Q: The target is a peptidylprolyl isomerase from Hypocreales, possibly a single domain of it: MGVTKTTHTAGNGAQPSNGDTVTIEYTGYLKDPSKPNNKGDKFDSSVGRGDFVVKIGVGQVIKGWDEGVTKMKVGEKATLDISSDYGYGAKGFPGHIPPNSDLIFDVELKNVKK

The starting binder is an antibody Fv: VH: DVQLQESGPSLVKPSQTLSLTCSVTGDNVNIGMWSWIRKFPGNRLEYMGYVLLYHTRYYNPSLKSRISITRDTSKNQYYLDLNSVTTEDTATYYCANSNFDYWGQGTLVTVSA VL: DIVLTQSPATLSVTPGNSVSLSCRASQSVSNNLHWYQQKSHESPRLLIKAASTLESGIPSRFSGSGSGTDFTLSINSVETEDFGMYFCQQITKDSVTFGGGTKLEIK

Modelled complex:
């Protein structure tokens, strides 16, 4: 399993390398094939709360982000379809992420700082 | 092996802000759910709130105007701020991880003039 | 707001006997109900998750049952190390609460 990236808006800027600091706007959903675009319950979002700034490719975020975001370019908007083992795994989190949950993230890579 | 450790003042005056730190080793505070819980005299537990993943917060409605939970990824720490404390806020404060299988040892905070 | 009511408040038992502790929710929490033990001078310890799943490392004499609003923690053949406080906890997307606790003490 892993992560599948579907690009909606092509980017034309820098592509992050492991250890780079990225600035991301995102919304995360539980994957639910019975719903439009497989988007179930929303569990997290940066929209309206300030962009998320983090080092990428170094295990500071889930594996699906480390592998998916490092294949994006600044300006790109994409959807990441992430299997549970690249997300929060068999444990999940009580009340929010059930065990073995696949995830859908809409992401926009806004900046990369080397 | 995950470890959590609470730190902060043991005595706070009424009307001040109580500020506590949870230091985490063996895990990453950017991933998962990170909680604050307190135990009052008389052994009642109260769930105070969490920071979830990157931007989501939950605060117990009884505390929502007074509580803030934040984190610092560079120090792998997360924080509790509780404003305008009274003697009713005297309790032992705990931090706990995503699945509540690891807890800090707890820190007693007394609110007294 | 979801209220968890634990009964009895105190339960006295002779080691070797079995007990059941009750937790009742004010509205359905499905199976999102968890049980903790807290001994004197210790942090809470997770015993049972999702109503009935025994946490790794917890003795098999502990078991959980129930769903919806009525939940039970059972301890088969209580041992001296089992004395202390027991709490139920519900976690839904919109709420996290603890019950008031049951004190288990030696008879």
């Amino acid at each position: 399993m892993g992560v599948t990236k579907t690009t909606h808006t092509a980017g034309n800027g820098a592509q992050p390398s492991n250890g780079d600091t990225v600035t991301i706007e995102y919304t995360g959903y539980l994957k639910d094939p019975s719903k439009p675009n497989n988007k179930g319950d929303k569990f997290d979002s940066s929209v309206g709360r300030g962009d998320f700034v983090v080092k990428i490719g170094v295990g500071q975020v889930i594996k699906g982000w480390d592998e998916g975001v490092t294949k994006m370019k600044v300006g790109e908007k994409a959807t990441l379809d992430i299997s549970s083992d690249y997300g929060y795994g068999a444990k999940g989190f009580p009340g929010h992420i059930p065990p073995n949950s696949d995830l859908i993230f809409d992401v926009e890579l806004k900046n990369v700082k080397k | 092996d995950v470890q959590l450790q609470e730190s902060g003042p043991s005595l706070v005056k009424p009307s001040q802000t109580l500020s506590l730190t949870c230091s985490v080793t063996g895990d990453n505070v950017n991933i998962g759910m990170w909680s604050w819980i307190r135990k009052f005299p008389g052994n009642r537990l109260e769930y105070m709130g969490y920071v979830l993943l990157y931007h989501t917060r939950y605060y117990n409605p009884s505390l929502k105007s007074r509580i803030s939970i934040t984190r610092d990824t560079s120090k792998n720490q997360y924080y509790l701020d509780l404003n305008s404390v009274t003697t009713e806020d005297t309790a032992t404060y705990y931090c706990a991880n995503s699945n509540f299988d690891y807890w800090g040892q707890g820190t007693l905070v007394t609110v007294s003039a | 707001d979801i209220v968890l009511t634990q009964s009895p408040a105190t339960l006295s038992v002779t080691p070797g006997n079995s007990v059941s502790l009750s937790c009742r929710a004010s509205q359905s929490v499905s199976n999102n109900l968890h049980w903790y033990q807290q001994k004197s001078h210790e942090s809470p310890r997770l015993l049972i998750k999702a109503a009935s799943t025994l946490e790794s490392g917890i003795p098999s004499r502990f078991s959980g049952s129930g769903s919806g609003t009525d939940f039970t923690l059972s301890i088969n053949s209580v041992e001296t190390e089992d004395f202390g406080m027991y709490f139920c906890q519900q976690i839904t997307k919109d709420s996290v609460t603890f019950g008031g606790g049951t004190k288990l003490e030696i008879k």

How does it sit?

A: Structures and effects on binding are all computed here, not measured. Numbering runs sequentially along each chain, and residues without a VH or VL label are the target's. CDR-H2 makes most of the contacts, with VH Y54 among the hydrophobic Y26, F52, V61 and W65, and VH H55 and VH T56 hydrogen-bonding around D44. CDR-H1 lies near Q60, while CDR-H3 and CDR-L3 meet the loop running from K91 to I97.

Q: In CDR-H2, VH L52 touches H96, and VH L53 touches F43, D44 and Y88. Would VH L52F+L53T be a predicted step backward?

A: No, a step forward, and it becomes the template. The phenylalanine reaches F43, F93, H96 and I97, while the threonine stays against F43 and D44 and hydrogen-bonds to Y88. Fuller packing and the new bond may both help.

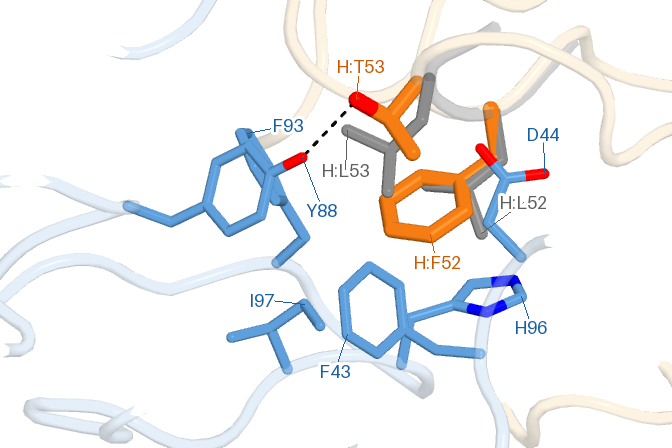
VH L52F+L53T beside F43, Y88, F93 and H96, with old side chains gray, new ones orange and target residues blue. Each close-up shows one of several predicted models, with close polar atoms joined by dashes; the text counts only contacts that most of the models share.

Q: VH I31 contacts V61, I62 and Y88. VH Y54 sits in its hydrophobic pocket, bonding to D44 and the I62 backbone. Is VH I31M+Y54T predicted to improve on the template?

A: No, it is far worse. Methionine loses I62. Threonine bonds to Y26 and D44 but no longer reaches V61, I62 or W65, probably leaving the pocket underfilled.

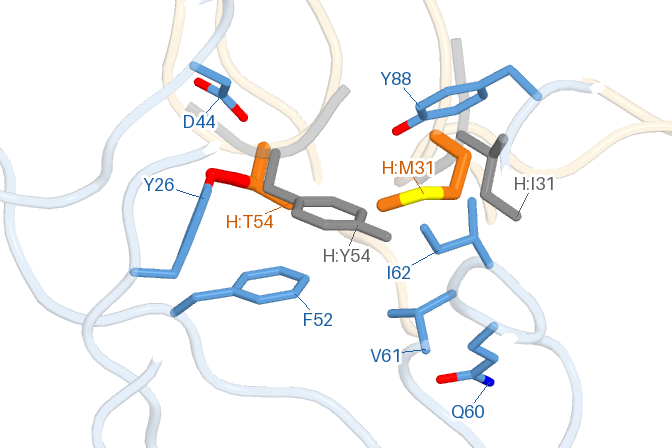
VH I31M+Y54T with Y26, D44, F52, V61 and Y88.

Q: VH F52 lies against F43, F93, H96 and I97, and VH Y54 fills the pocket. What is the expected outcome of VH F52L+Y54F?

A: Binding is likely much impaired. Leucine keeps only F93 and H96. Phenylalanine retains the pocket packing and adds F105, but the bonds to D44 and I62 go, as do CDR-H1's bonds to Q60. The missing hydroxyl and the smaller residue at VH 52 could both cost.

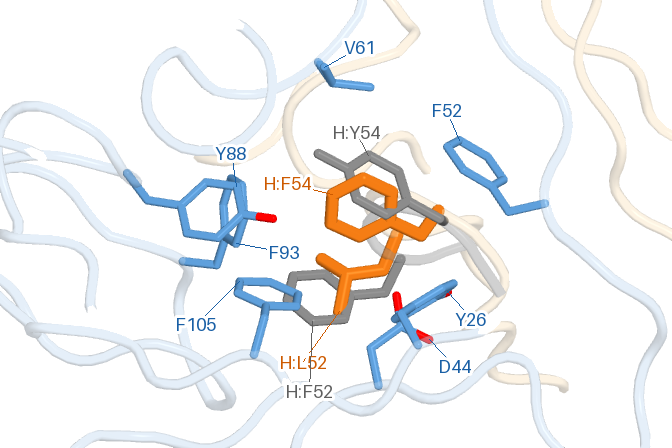
VH F52L+Y54F with Y26, F52, V61, F93 and F105.

Q: VH F52 has those same partners, and VL I91 rests on P94. With VH F52V + VL I91V, would the modelled grip be firmer?

A: No, less firm. VL V91 still meets P94, but VH V52 loses F43 and I97, and VH T53 trades its bond to Y88 for one to D44. Valine is probably too small to span that surface.

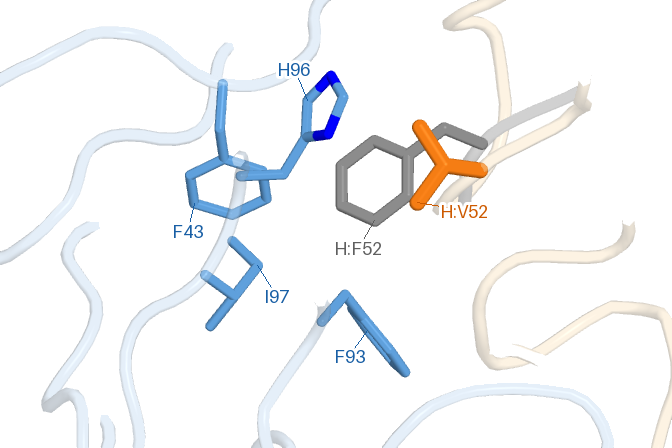
VH F52V with F43, F93, H96 and I97.

Q: VH H55 nestles among Y26, S45, S46, R49 and F52, with bonds to Y26, D44, R49 and G50. VH N99 grazes K91, G92 and P94. Quick check on VH H55Y+N99V: predicted gain, loss or wash?

A: Loss. Valine packs on P94, and tyrosine adds a bond to the D51 backbone but gives up those to Y26. The compact histidine may suit this partly polar niche better.

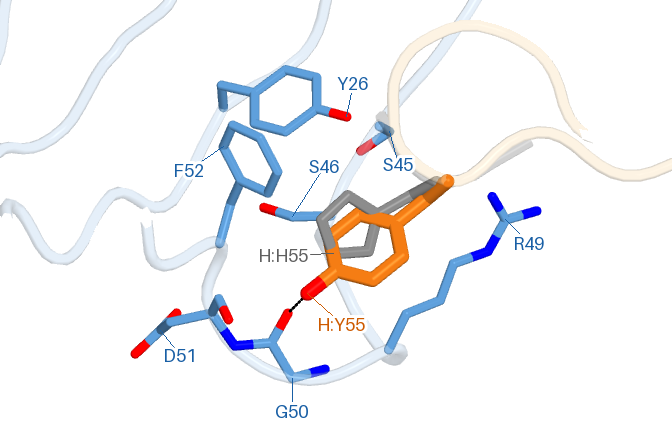
VH H55Y with Y26, S46, R49, D51 and F52.

Q: VH Y50 packs against and bonds to H96, while VH Y54 occupies the pocket. Would VH Y50N+Y54E set predicted binding back?

A: Yes, severely. Asparagine hardly reaches H96, and glutamate keeps only F52. A carboxylate is probably unwelcome among hydrophobic side chains and near the acidic D44.

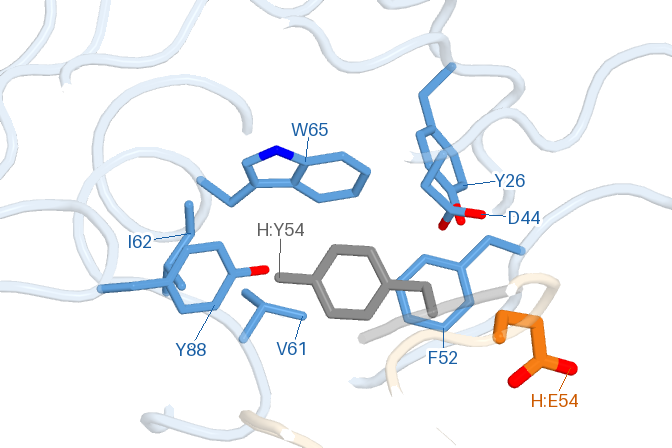
VH Y54E with Y26, D44, F52, V61 and W65.

Q: VH N99 only brushes K91, G92 and P94, and VL D94 has no lasting contact. Is VH N99Y + VL D94Y a predicted improvement?

A: Yes, and it is the new template. VH Y99 packs against K91, F93 and P94 and bonds to the G92 backbone. An aromatic ring suits such a proline and phenylalanine surface, making it the likelier contributor, since VL Y94 makes no steady contact.

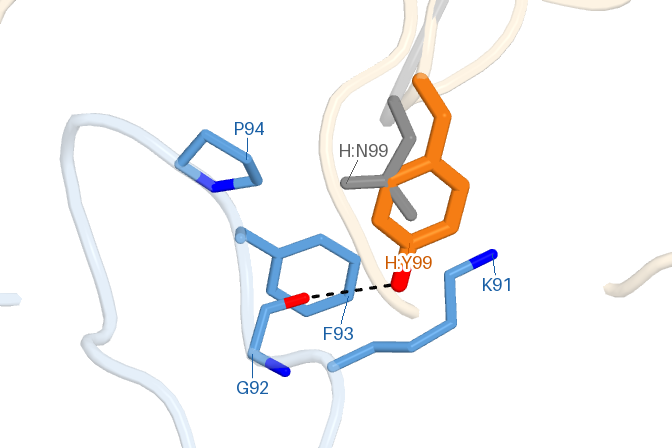
VH N99Y with K91, G92, F93 and P94.

Q: VH N30 skims Q60, while VL N32, VL A51 and VL Y94 have no stable partners. What is expected of VH N30L + VL N32D+A51V+Y94F?

A: Likely improved binding, and all these changes join the template. VH L30 packs on the target's F52, VL D32 just brushes P94 and G95, and the others stay out of contact. VH N28 loses its bond to G59. The added hydrophobic contact is a plausible cause, though it is not isolated.

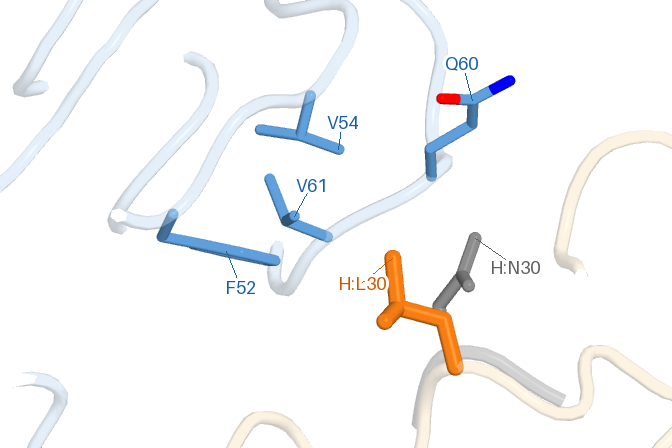
VH N30L with F52, V54, Q60 and V61.

Q: VH N28 bonds to the Q60 backbone, and VH M33 lightly touches F93 and H96. Would VH N28S+M33L hold more firmly in the model?

A: No, less firmly. Serine keeps the bond and packs on Q60, and leucine packs on H96, so the contacts do not explain the decline.

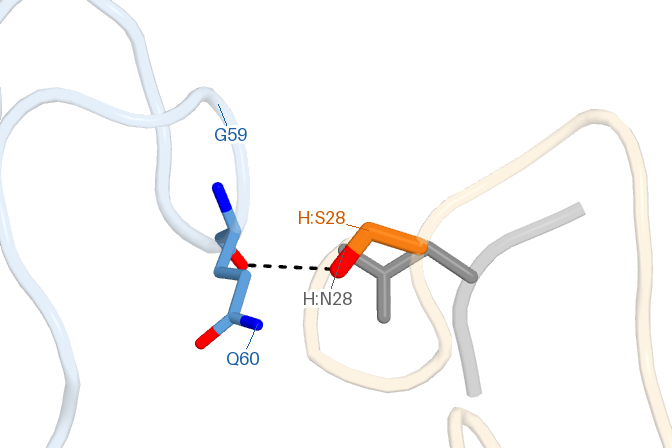
VH N28S with G59 and Q60.

Q: VH M33 still grazes F93 and H96, and VH Y50 packs and bonds with H96. For VH M33L+Y50S, is the prediction gain, loss or wash?

A: A wash, so the template stays. Serine lets go of H96, but VH L33 and VH Y58 now pack there, and VH F52 picks up F43. These neighbours may compensate.

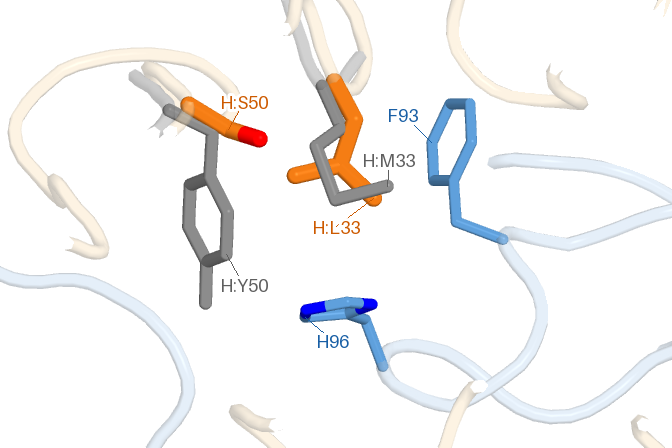
VH M33L+Y50S with F93 and H96.

Q: VH I31 rests on V61 and Y88. VL K93 forms a salt bridge with D41 and a backbone bond with G95. Would VH I31N + VL K93R be a predicted setback?

A: No, more like standing still. Asparagine swaps hydrophobic packing for a bond to the Q60 backbone, perhaps an even trade. Arginine, also positively charged, preserves the lysine's interactions and packs on D41.

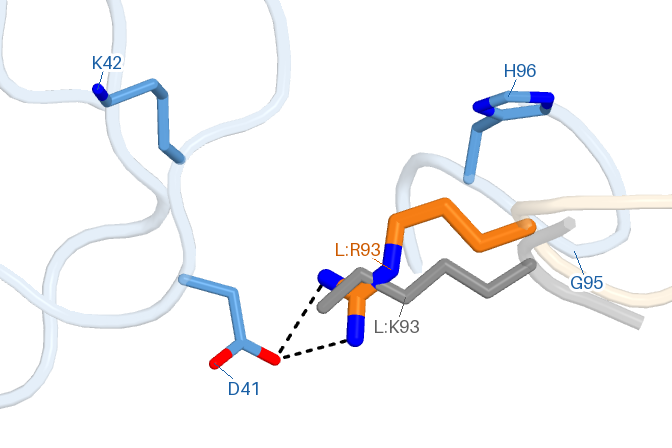
VL K93R with D41, K42, G95 and H96.

Q: VH F100 has no steady contact, and VL K93 holds D41 and G95. Is VH F100W + VL K93R predicted to beat the template?

A: No, they are roughly equal. Tryptophan reaches P94, but here arginine only skims D41, K42, G95 and H96. New packing may offset the lost salt bridge.

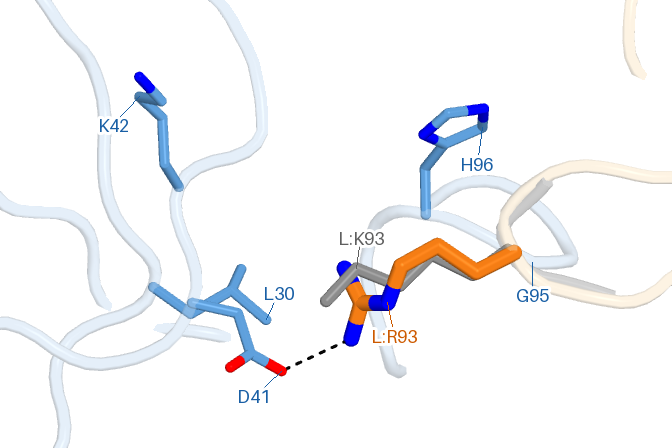
VL K93R with D41, K42, G95 and H96.

Q: VH N28 bonds to Q60, and VL K93 to D41 and G95. What is the expected result of VH N28S + VL K93R?

A: Likely far weaker binding. Arginine keeps its partners, while serine loses steady contact. Both variants with VH N28S decline, whereas the other VL K93R variants hold level, so suspicion falls on serine. The lost bond cannot be the whole explanation, since the earlier serine variant keeps it.

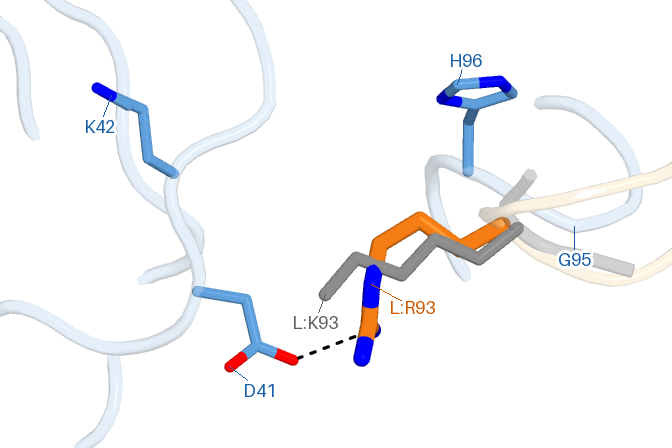
VL K93R with D41, K42, G95 and H96.

Q: VH I31 contacts V61 and Y88, and VH S98 contacts F93. Would VH I31N+S98T give a firmer predicted hold?

A: No, a looser one. Asparagine again bonds to Q60 and threonine stays on F93, but VH T53 now packs on Y88 without its hydrogen bond. Since VH I31N is tolerated in another pairing, threonine's extra methyl may be unsettling the fit.

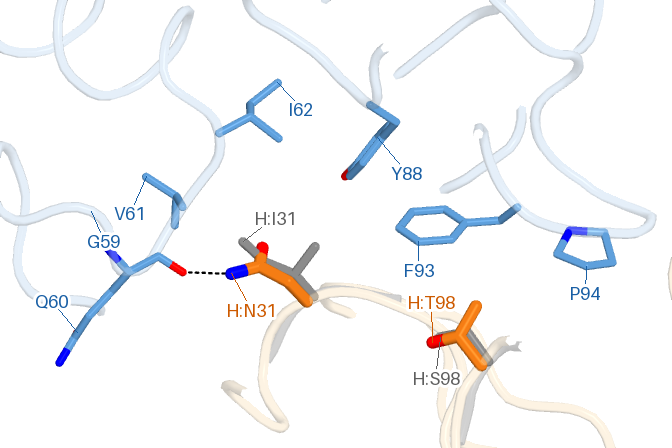
VH I31N+S98T with Q60, V61, Y88 and F93.

Q: VH Y54 fills the pocket, and VH Y99 lies along K91 to P94. Is VH Y54S+Y99L a computed gain, loss or wash?

A: A large loss. The complex cannot be placed with confidence, so new contacts are unknown. Removing rings from both patches probably leaves too little anchoring.

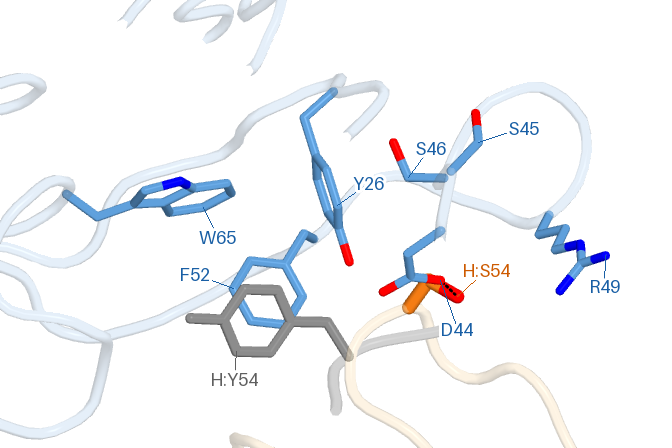
VH Y54S with Y26, D44, F52 and W65.

Q: Which design comes out best overall?

A: The template carrying VH N30L+L52F+L53T+N99Y and VL N32D+A51V+D94F. It is predicted to bind far better than the start, with a confidently modelled interface: VH: DVQLQESGPSLVKPSQTLSLTCSVTGDNVLIGMWSWIRKFPGNRLEYMGYVFTYHTRYYNPSLKSRISITRDTSKNQYYLDLNSVTTEDTATYYCANSYFDYWGQGTLVTVSA VL: DIVLTQSPATLSVTPGNSVSLSCRASQSVSNDLHWYQQKSHESPRLLIKAVSTLESGIPSRFSGSGSGTDFTLSINSVETEDFGMYFCQQITKFSVTFGGGTKLEIK

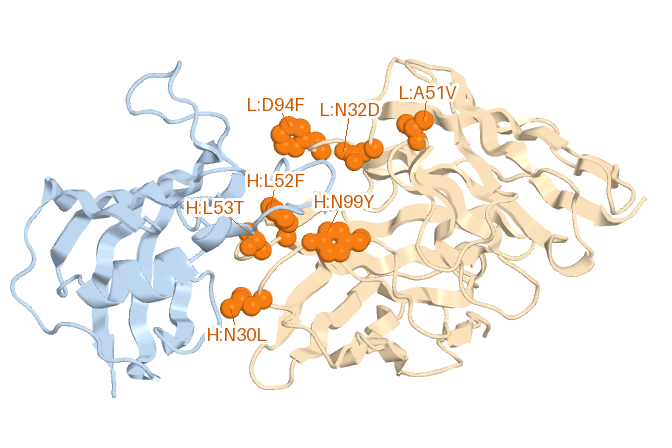
The final complex, with the target pale blue, the binder pale orange and side chains that differ from the start as orange spheres.

Q: What does this target want from a binder?

A: The predictions favor tyrosine at VH 54, filling the pocket of Y26, F52, V61 and W65 while bonding to the I62 backbone. Every variant replacing it fares far worse, even with phenylalanine, though each carries another change. Around it, they favor a hydroxyl at VH 53 for Y88, histidine at VH 55 for Y26, and the retained bonds from VH T56 to F43 and D44.

Along K91 to I97, they favor aromatic rings at VH 52 and VH 99, with a small serine at VH 98. In CDR-H1, asparagine at VH 28 and leucine at VH 30 appear to suit Q60 and F52. VH 50 looks more forgiving when neighbours cover H96, and VL 93 can take lysine or arginine near D41. The predictions argue against shrinking the aromatic anchors, putting an acid in the pocket, or using serine at VH 28.